Q: What surface does this antibody Fv cover on its target, the UPF0102 protein KDB80_03200 from a Planctomycetota bacterium?

Target: MTPPPRRAKAPRSELGAAGEELAATRLRASGYRIVARNLRTRIAEIDILARRRRLWVAVEVKTRRGPVAPERTVDPRQLERLADALRALAPSLAPRPRSLRVDVVAITVPVPDSDPELWHFPGDAFPPDG

Starting Fv: VH: EVQLVESGGGLVQPGRSLKLSCLASGSTLSDYFMKWIRQAPGKGLEWVASIDAGDGDTYYADTVKGRFTISRDNARNTLYLQMTSLRSEDTALYYCAATPTYKYKGAIAFWGPGTVVTVSS VL: EIVLTQSPTTMAASPGEKVTLNCLASSSVYSVTWYQQKSGASPKLWIYGTSNLASGVPNRFSGSGSGTSYSLAISSMEAEDVATYYCLHLSLNLRYTFGAGTKLELK

Folding the sequences together gives this model.
Amino acid sequence: MTPPPRRAKAPRSELGAAGEELAATRLRASGYRIVARNLRTRIAEIDILARRRRLWVAVEVKTRRGPVAPERTVDPRQLERLADALRALAPSLAPRPRSLRVDVVAITVPVPDSDPELWHFPGDAFPPDG
Amino acid sequence: EVQLVESGGGLVQPGRSLKLSCLASGSTLSDYFMKWIRQAPGKGLEWVASIDAGDGDTYYADTVKGRFTISRDNARNTLYLQMTSLRSEDTALYYCAATPTYKYKGAIAFWGPGTVVTVSS
Amino acid sequence: EIVLTQSPTTMAASPGEKVTLNCLASSSVYSVTWYQQKSGASPKLWIYGTSNLASGVPNRFSGSGSGTSYSLAISSMEAEDVATYYCLHLSLNLRYTFGAGTKLELK
């Protein structure tokens, strides 16, 4: 059987790559295990797949320069696609998921050369079956 | 993976210009964030310039901003560094370097052998 | 701007000795990358994301650190480890900063 074709995607920016590394570092410091990065599925690309015990989390990372309100980084359609992708992955994950979640990590550099600010928006947990 | 070969170095007088090239093979430049890194004789590594893979945004070290221009030609799979108003402190071995967009967590992973630029009166 | 200060500038170690090379950032950074450069050669990616060994790097190498303080360690020095080691950070202002390097020599 031929694997599904990879979703075509524009090359990522270097700002985005640096932001994902910061996000992964902060998630590890918060007790998450990073299982995969930039995971392509038929439905969506998952920036960070993380786990804490039997909770599996698809994390969308948004990195921006300038004074951008963190709550305006959320795209509900993208979050729905990530939830669908995570449900599709769940049967293949080990240890078996007891719950799933989609999170957003927003990173801003509000003033040039300032320290980055990171905001973590956990979603609602949901079961792997639906 | 990608292999990088620089050319265009040489001996030039202060105030003159020089254009470096870096030919990539084995992979397409668009899969990489491309960089120029330099190393003065007996000194450490210094970042010079970067160009993003997709949108082509460019970034420069303060020491070269306004004098150097990084660019690429995806059809020729070649990266360039146009250097103008050269100074003696620009004397270095210039490396072409690549960061894969999909691995090594954004680290610079591939380096060419470098091309020597000497700025001397 | 972030400055990375590597110490010591030069270190000599006998075969079998434990080696620790330090990289101190002027303010908190989220990760550090390490490069090995042998005399006359291009740098090689050695450790990325603070602690991940690049392909082909012997398991006697390790990386660690957080905040401002990072290190590269060799559990047992070997002759082939003679090189200069550079730490690197990429800021979210997309500037790359290298440390000045630590030259590791065989005692």

A: It covers a helix running from Glu14 to Thr25, the loop before it, and another loop around Asp113. Numbering is sequential along each chain; binder residues carry VH or VL, and all others are the target's. Structures and binding effects here are computed estimates that only experiments could confirm.

Q: Is predicted binding preserved, improved, or reduced following VH Y102R?

A: Improved. The tyrosine has no lasting contact, whereas arginine forms a salt bridge with Glu45, which probably outweighs repulsion from nearby Arg12 and Arg40. This mutant becomes the reference, the best design so far, on which new mutations are made.

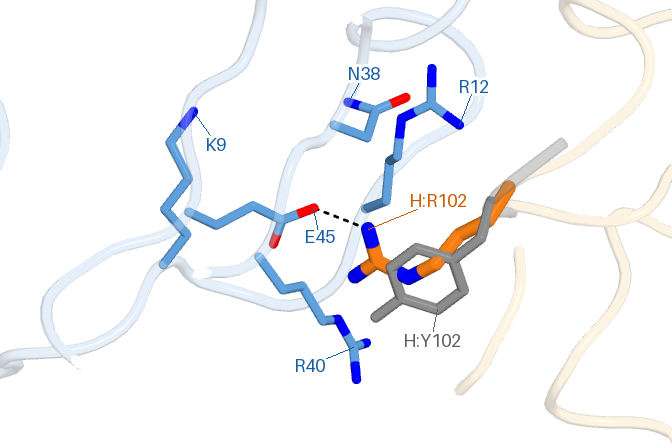
VH Y102R near Arg12, Arg40 and Glu45, with the old side chain gray, the new one orange and target residues blue. Throughout, dashed lines are the polar contacts of just the one model drawn; the text goes by what most predictions agree on, which may be fewer bonds.

Q: VH G54V: predicted gain, loss, or wash?

A: Loss. Valine reaches Pro11, Arg12 and Ser13, where glycine makes no steady contact. The added contacts don't explain the drop, though this CDR-H2 position may need glycine's backbone freedom.

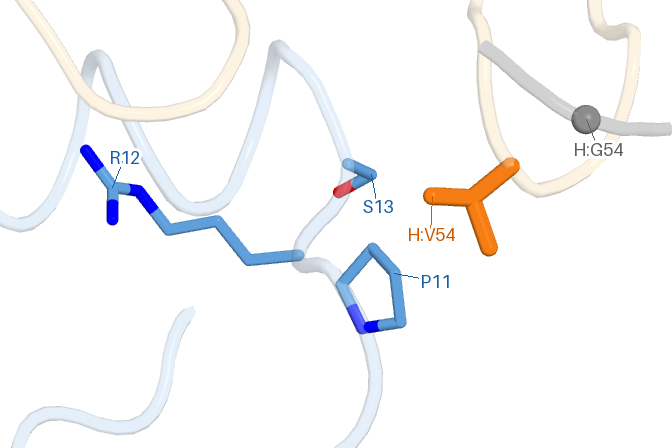
VH G54V beside Pro11, Arg12 and Ser13, with the old binder overlaid on the new pose.

Q: Is VH K105N/VL S31D expected to outperform the reference?

A: No, it underperforms badly, with no reliable placement on the target. In the reference, VH Lys105 lies against Glu21 and VL Ser31 grazes it. Aspartate there may repel Glu21, but the two mutations' effects can't be separated.

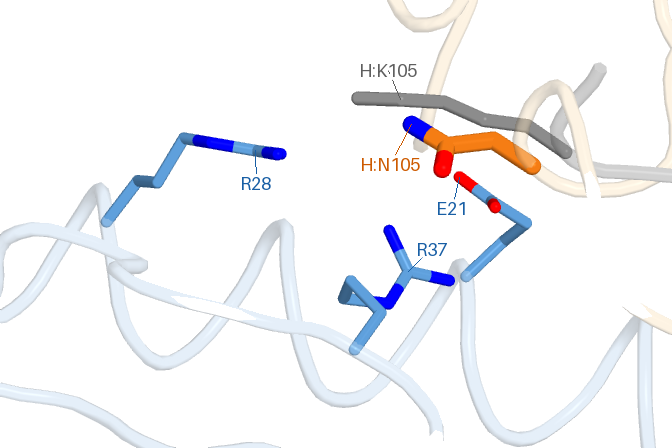
VH K105N with Glu21, Arg28 and Arg37.

Q: Does VH R102Q/VL N93K/VL R95K undermine the reference's modelled binding?

A: Yes, severely, leaving the bound arrangement uncertain. Glutamine cannot keep VH Arg102's salt bridge to Glu45. The lysines may also disturb the hold on Asp113, whose backbone hydrogen-bonds to VL Asn93 and whose charge pairs with VL Arg95.

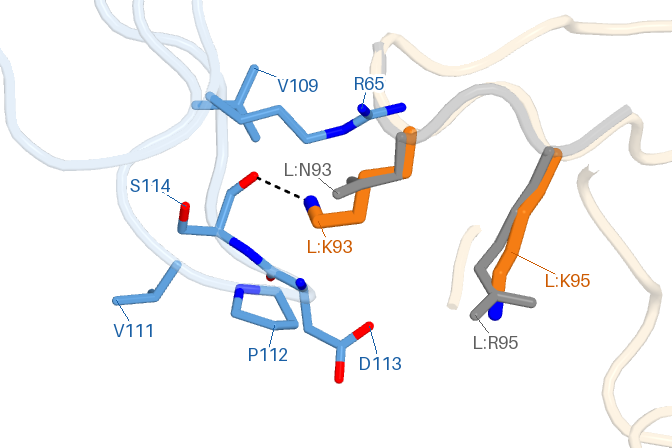
VL N93K/R95K by the target loop from Val111 to Ser114.

Q: Is the VH G106N mutant predicted to bind more tightly?

A: No, about as tightly. Unlike glycine, asparagine rests against Ala17 and hydrogen-bonds to its backbone. That contact brings no clear benefit, so the reference keeps glycine.

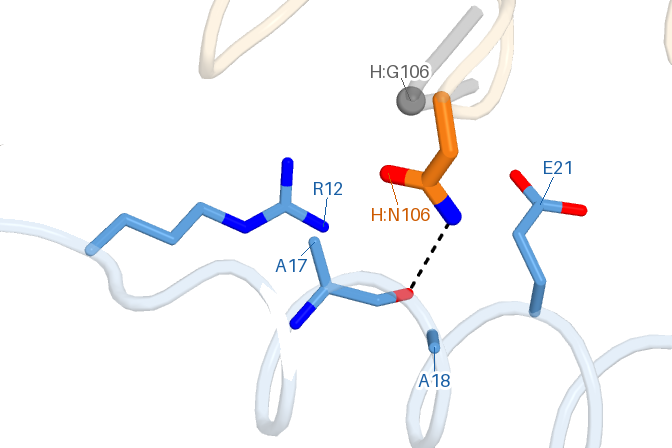
VH G106N near Ala17, Ala18 and Glu21.

Q: Does VL Y30F/Y96L preserve, improve, or reduce computed binding?

A: It reduces it. VL Tyr30 touches Glu21, Leu22 and Thr25, with a hydrogen bond from its backbone to Thr25; phenylalanine retains only Leu22. VL Leu96 loses the tyrosine's packing and hydrogen bond with Glu14. Either change could loosen the modelled grip on the helix.

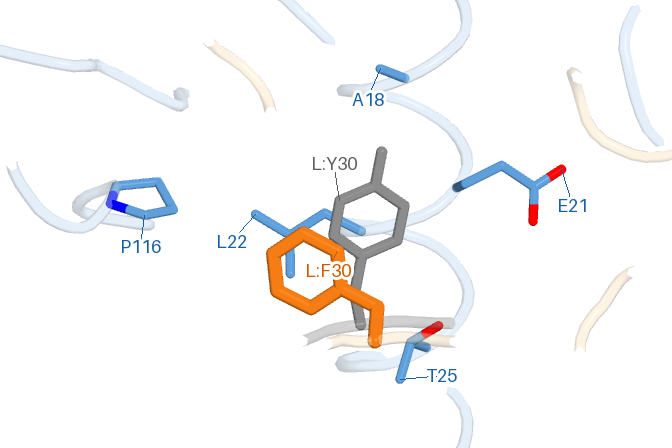
VL Y30F with Glu21, Leu22 and Thr25.

Q: A quick check on VH S50N/VL L94T: gain, loss, or wash?

A: A large predicted loss, with no convincing complex. VH Ser50 only brushes Glu14, while VL Leu94 nestles against Glu14 and Leu15. Asparagine might crowd this spot, or the smaller, polar threonine might cover it poorly.

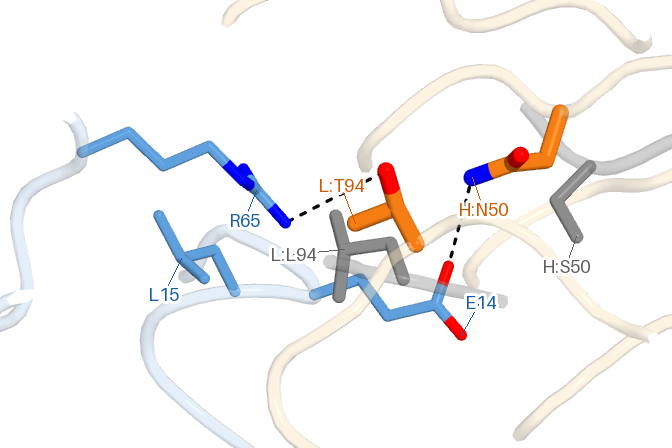
VH S50N/VL L94T around Glu14, Leu15 and Arg65.

Q: Does VH T99S/R102K/K105N outperform the reference?

A: Yes, it is predicted to, and it becomes the reference. VH Lys102 keeps the Glu45 salt bridge. VH Asn105 removes a positive charge near Arg28 and Arg37, lies against Arg37 and hydrogen-bonds to Glu21, which also gains a bond from VL Ser31. Neither residue at VH 99 has a steady target contact. Relief of repulsion is plausible, though no mutation is isolated.

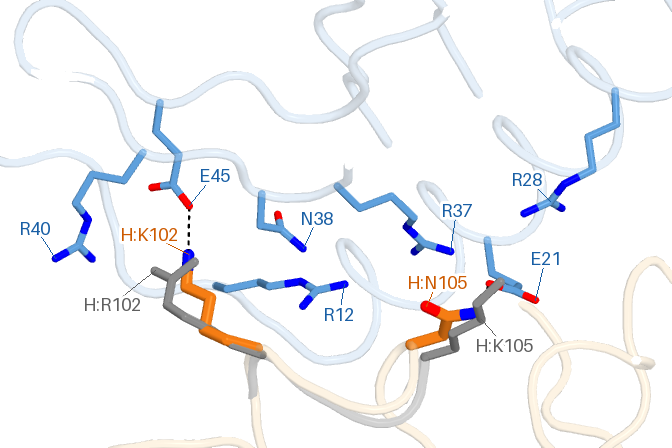
VH R102K/K105N among Glu21, Arg28, Arg37 and Glu45.

Q: Does VH K35Y/VL S31R/VL N93R undermine what this reference does well?

A: Yes, predicted binding falls sharply, and the Fv has no dependable position. The mutations replace VH Lys35's salt bridge to Glu14, VL Ser31's hydrogen bond to Glu21 and VL Asn93's to the Asp113 backbone. The bulkier side chains may not fit these sites.

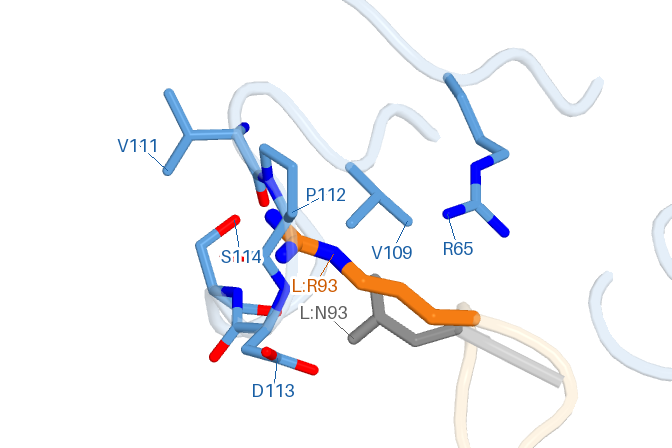
VL N93R near Pro112 and Asp113, with the mutant overlaid on the earlier design's pose.

Q: Should VH F33L/D52S/K102F bind more tightly than the reference?

A: No, far less tightly by prediction, with its docking unresolved. VH Phe33 spans Arg12, Ser13, Glu14 and Ala17, VH Asp52 hydrogen-bonds to the Glu14 backbone, and VH Lys102 pairs with Glu45. Leucine and serine may fall short of their partners, and phenylalanine cannot form a salt bridge.

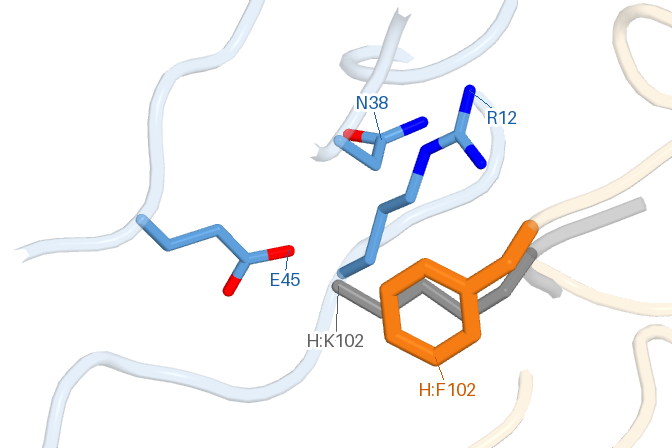
VH K102F near Arg12, Asn38 and Glu45, with the mutant overlaid on the earlier design's pose.

Q: With VH G54V/G106N, is modelled binding preserved, improved, or reduced?

A: Reduced. Valine again meets Pro11 through Ser13 and asparagine meets Ala17, contacts the glycines lack. However, VH Phe33 loses Arg12 and Ala17, and VH Asn105 loses Arg37. The earlier single mutants make valine the likelier cause.

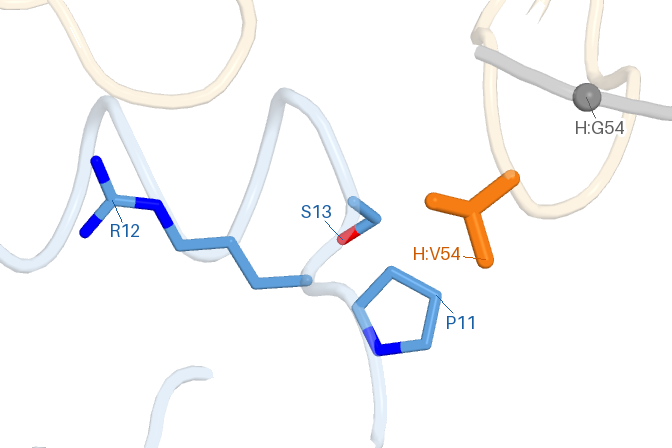
VH G54V with Pro11, Arg12 and Ser13, the old binder superimposed on the new pose.

Q: Is VH N105Q/VL L90M a gain, a loss, or a wash?

A: A large computed loss, without a trustworthy bound structure. VH Asn105 engages Glu21 and Arg37, and VL Leu90 sits against Glu14. Both replacements are chemically similar but longer, suggesting that shape matters at one or both sites.

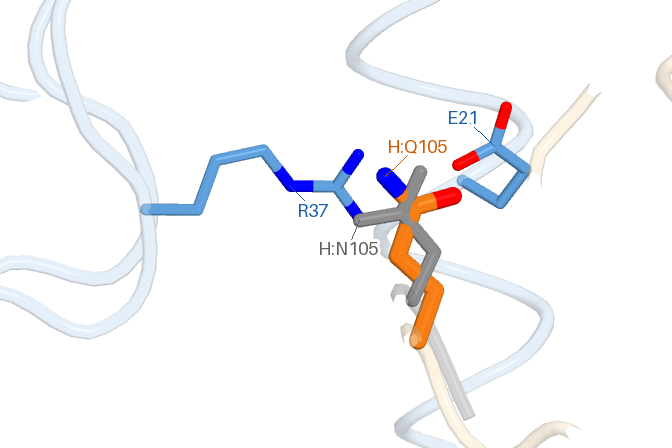
VH N105Q with Glu21 and Arg37.

Q: Is VH D52Y/Y59Q predicted to outperform the reference?

A: No, it falls far behind, and no clear binding mode emerges. VH Asp52 contacts Ser13 and the Glu14 backbone, whereas VH Tyr59 only skims Arg65. Aspartate suits the exposed backbone amides at a helix's start, so its replacement is the stronger suspect, though unproven.

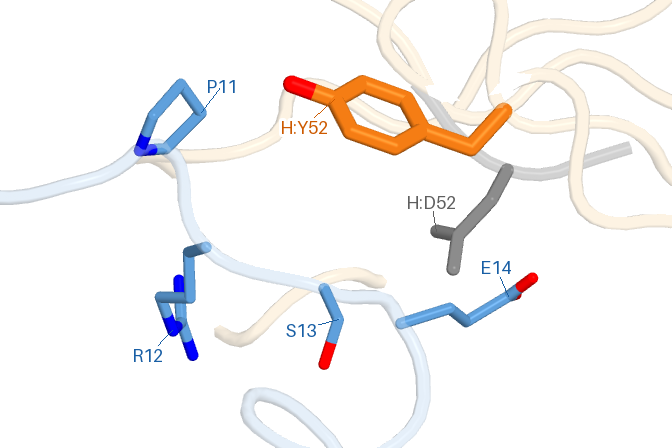
VH D52Y beside Pro11 through Glu14.

Q: Does VH F33Y/VL G49S undermine the reference's predicted binding?

A: No, it builds on it and becomes the reference. VH Tyr33 keeps the ring's contacts and adds hydrogen bonds to the Arg12 and Ser13 backbone. VL Ser49 hydrogen-bonds to Glu21, which glycine hardly reaches, and VH Ala53 and VH Thr101 now touch Pro11. Together these gains apparently outweigh the lost bonds from VH Thr101 to Arg12, VH Lys102 to Glu45 and VH Asn105 to Glu21.

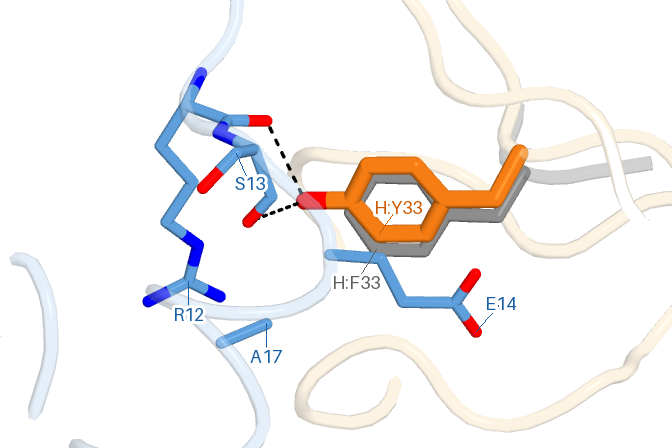
VH F33Y with Arg12, Ser13, Glu14 and Ala17.

Q: Is VH N105H/VL N93F expected to bind more tightly?

A: No, less tightly. Histidine keeps the Arg37 contact and adds a hydrogen bond to it. Phenylalanine trades asparagine's bond to the Asp113 backbone for contact with Val109 and Pro112, and VL Arg95's salt bridge to Asp113 disappears. Releasing Asp113 probably costs more than the new contacts return.

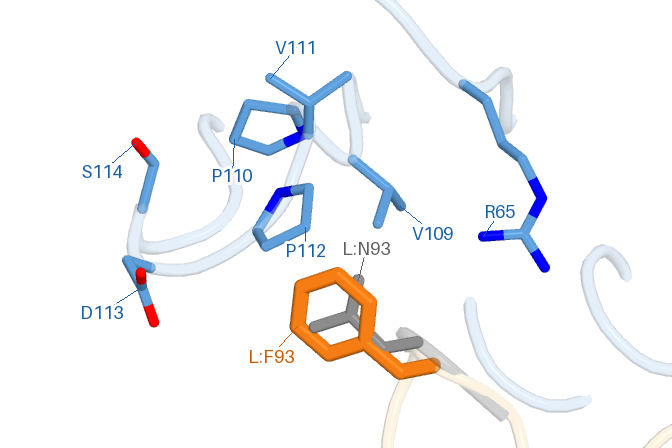
VL N93F near Val109, Pro112 and Asp113.

Q: Which design is best overall?

A: The one carrying VH F33Y/T99S/Y102K/K105N and VL G49S. Its predicted binding is far better than the starting design's, and its interface is modelled with confidence.

Its sequence: VH: EVQLVESGGGLVQPGRSLKLSCLASGSTLSDYYMKWIRQAPGKGLEWVASIDAGDGDTYYADTVKGRFTISRDNARNTLYLQMTSLRSEDTALYYCAASPTKKYNGAIAFWGPGTVVTVSS VL: EIVLTQSPTTMAASPGEKVTLNCLASSSVYSVTWYQQKSGASPKLWIYSTSNLASGVPNRFSGSGSGTSYSLAISSMEAEDVATYYCLHLSLNLRYTFGAGTKLELK

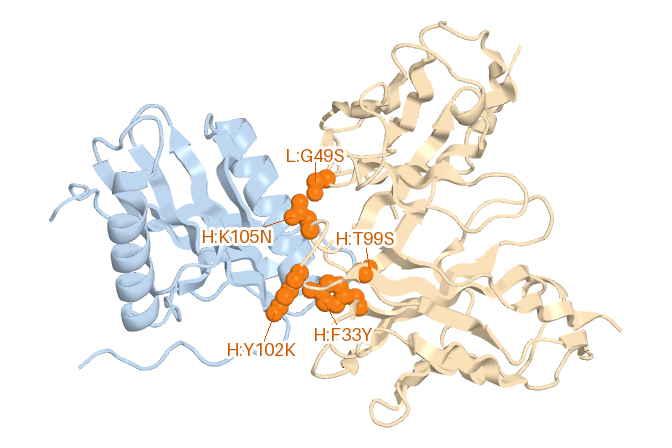
The whole final complex, with the target pale blue, the binder pale orange and side chains that differ from the start as orange spheres.

Q: What does this target want from a binder?

A: The predictions favor surrounding Glu14 with a positive VH Lys35, a hydrogen-bonding VL Tyr96 and leucines at VL 90 and 94, while VH Tyr33 and VH Asp52 bond to the backbone from Arg12 to Glu14. Farther along the helix, they favor VL Tyr30, serines at VL 31 and 49 facing Glu21, and a neutral VH Asn105 beside Arg37. Asp113 suits VL Asn93 and VL Arg95. A basic residue at VH 102 also fares well, although its salt bridge does not persist.

They disfavor valine at VH 54 and, on the less certain evidence of combined mutations, charge at VL 31, bulky rings at VH 35 or 52, and larger side chains at VL 93.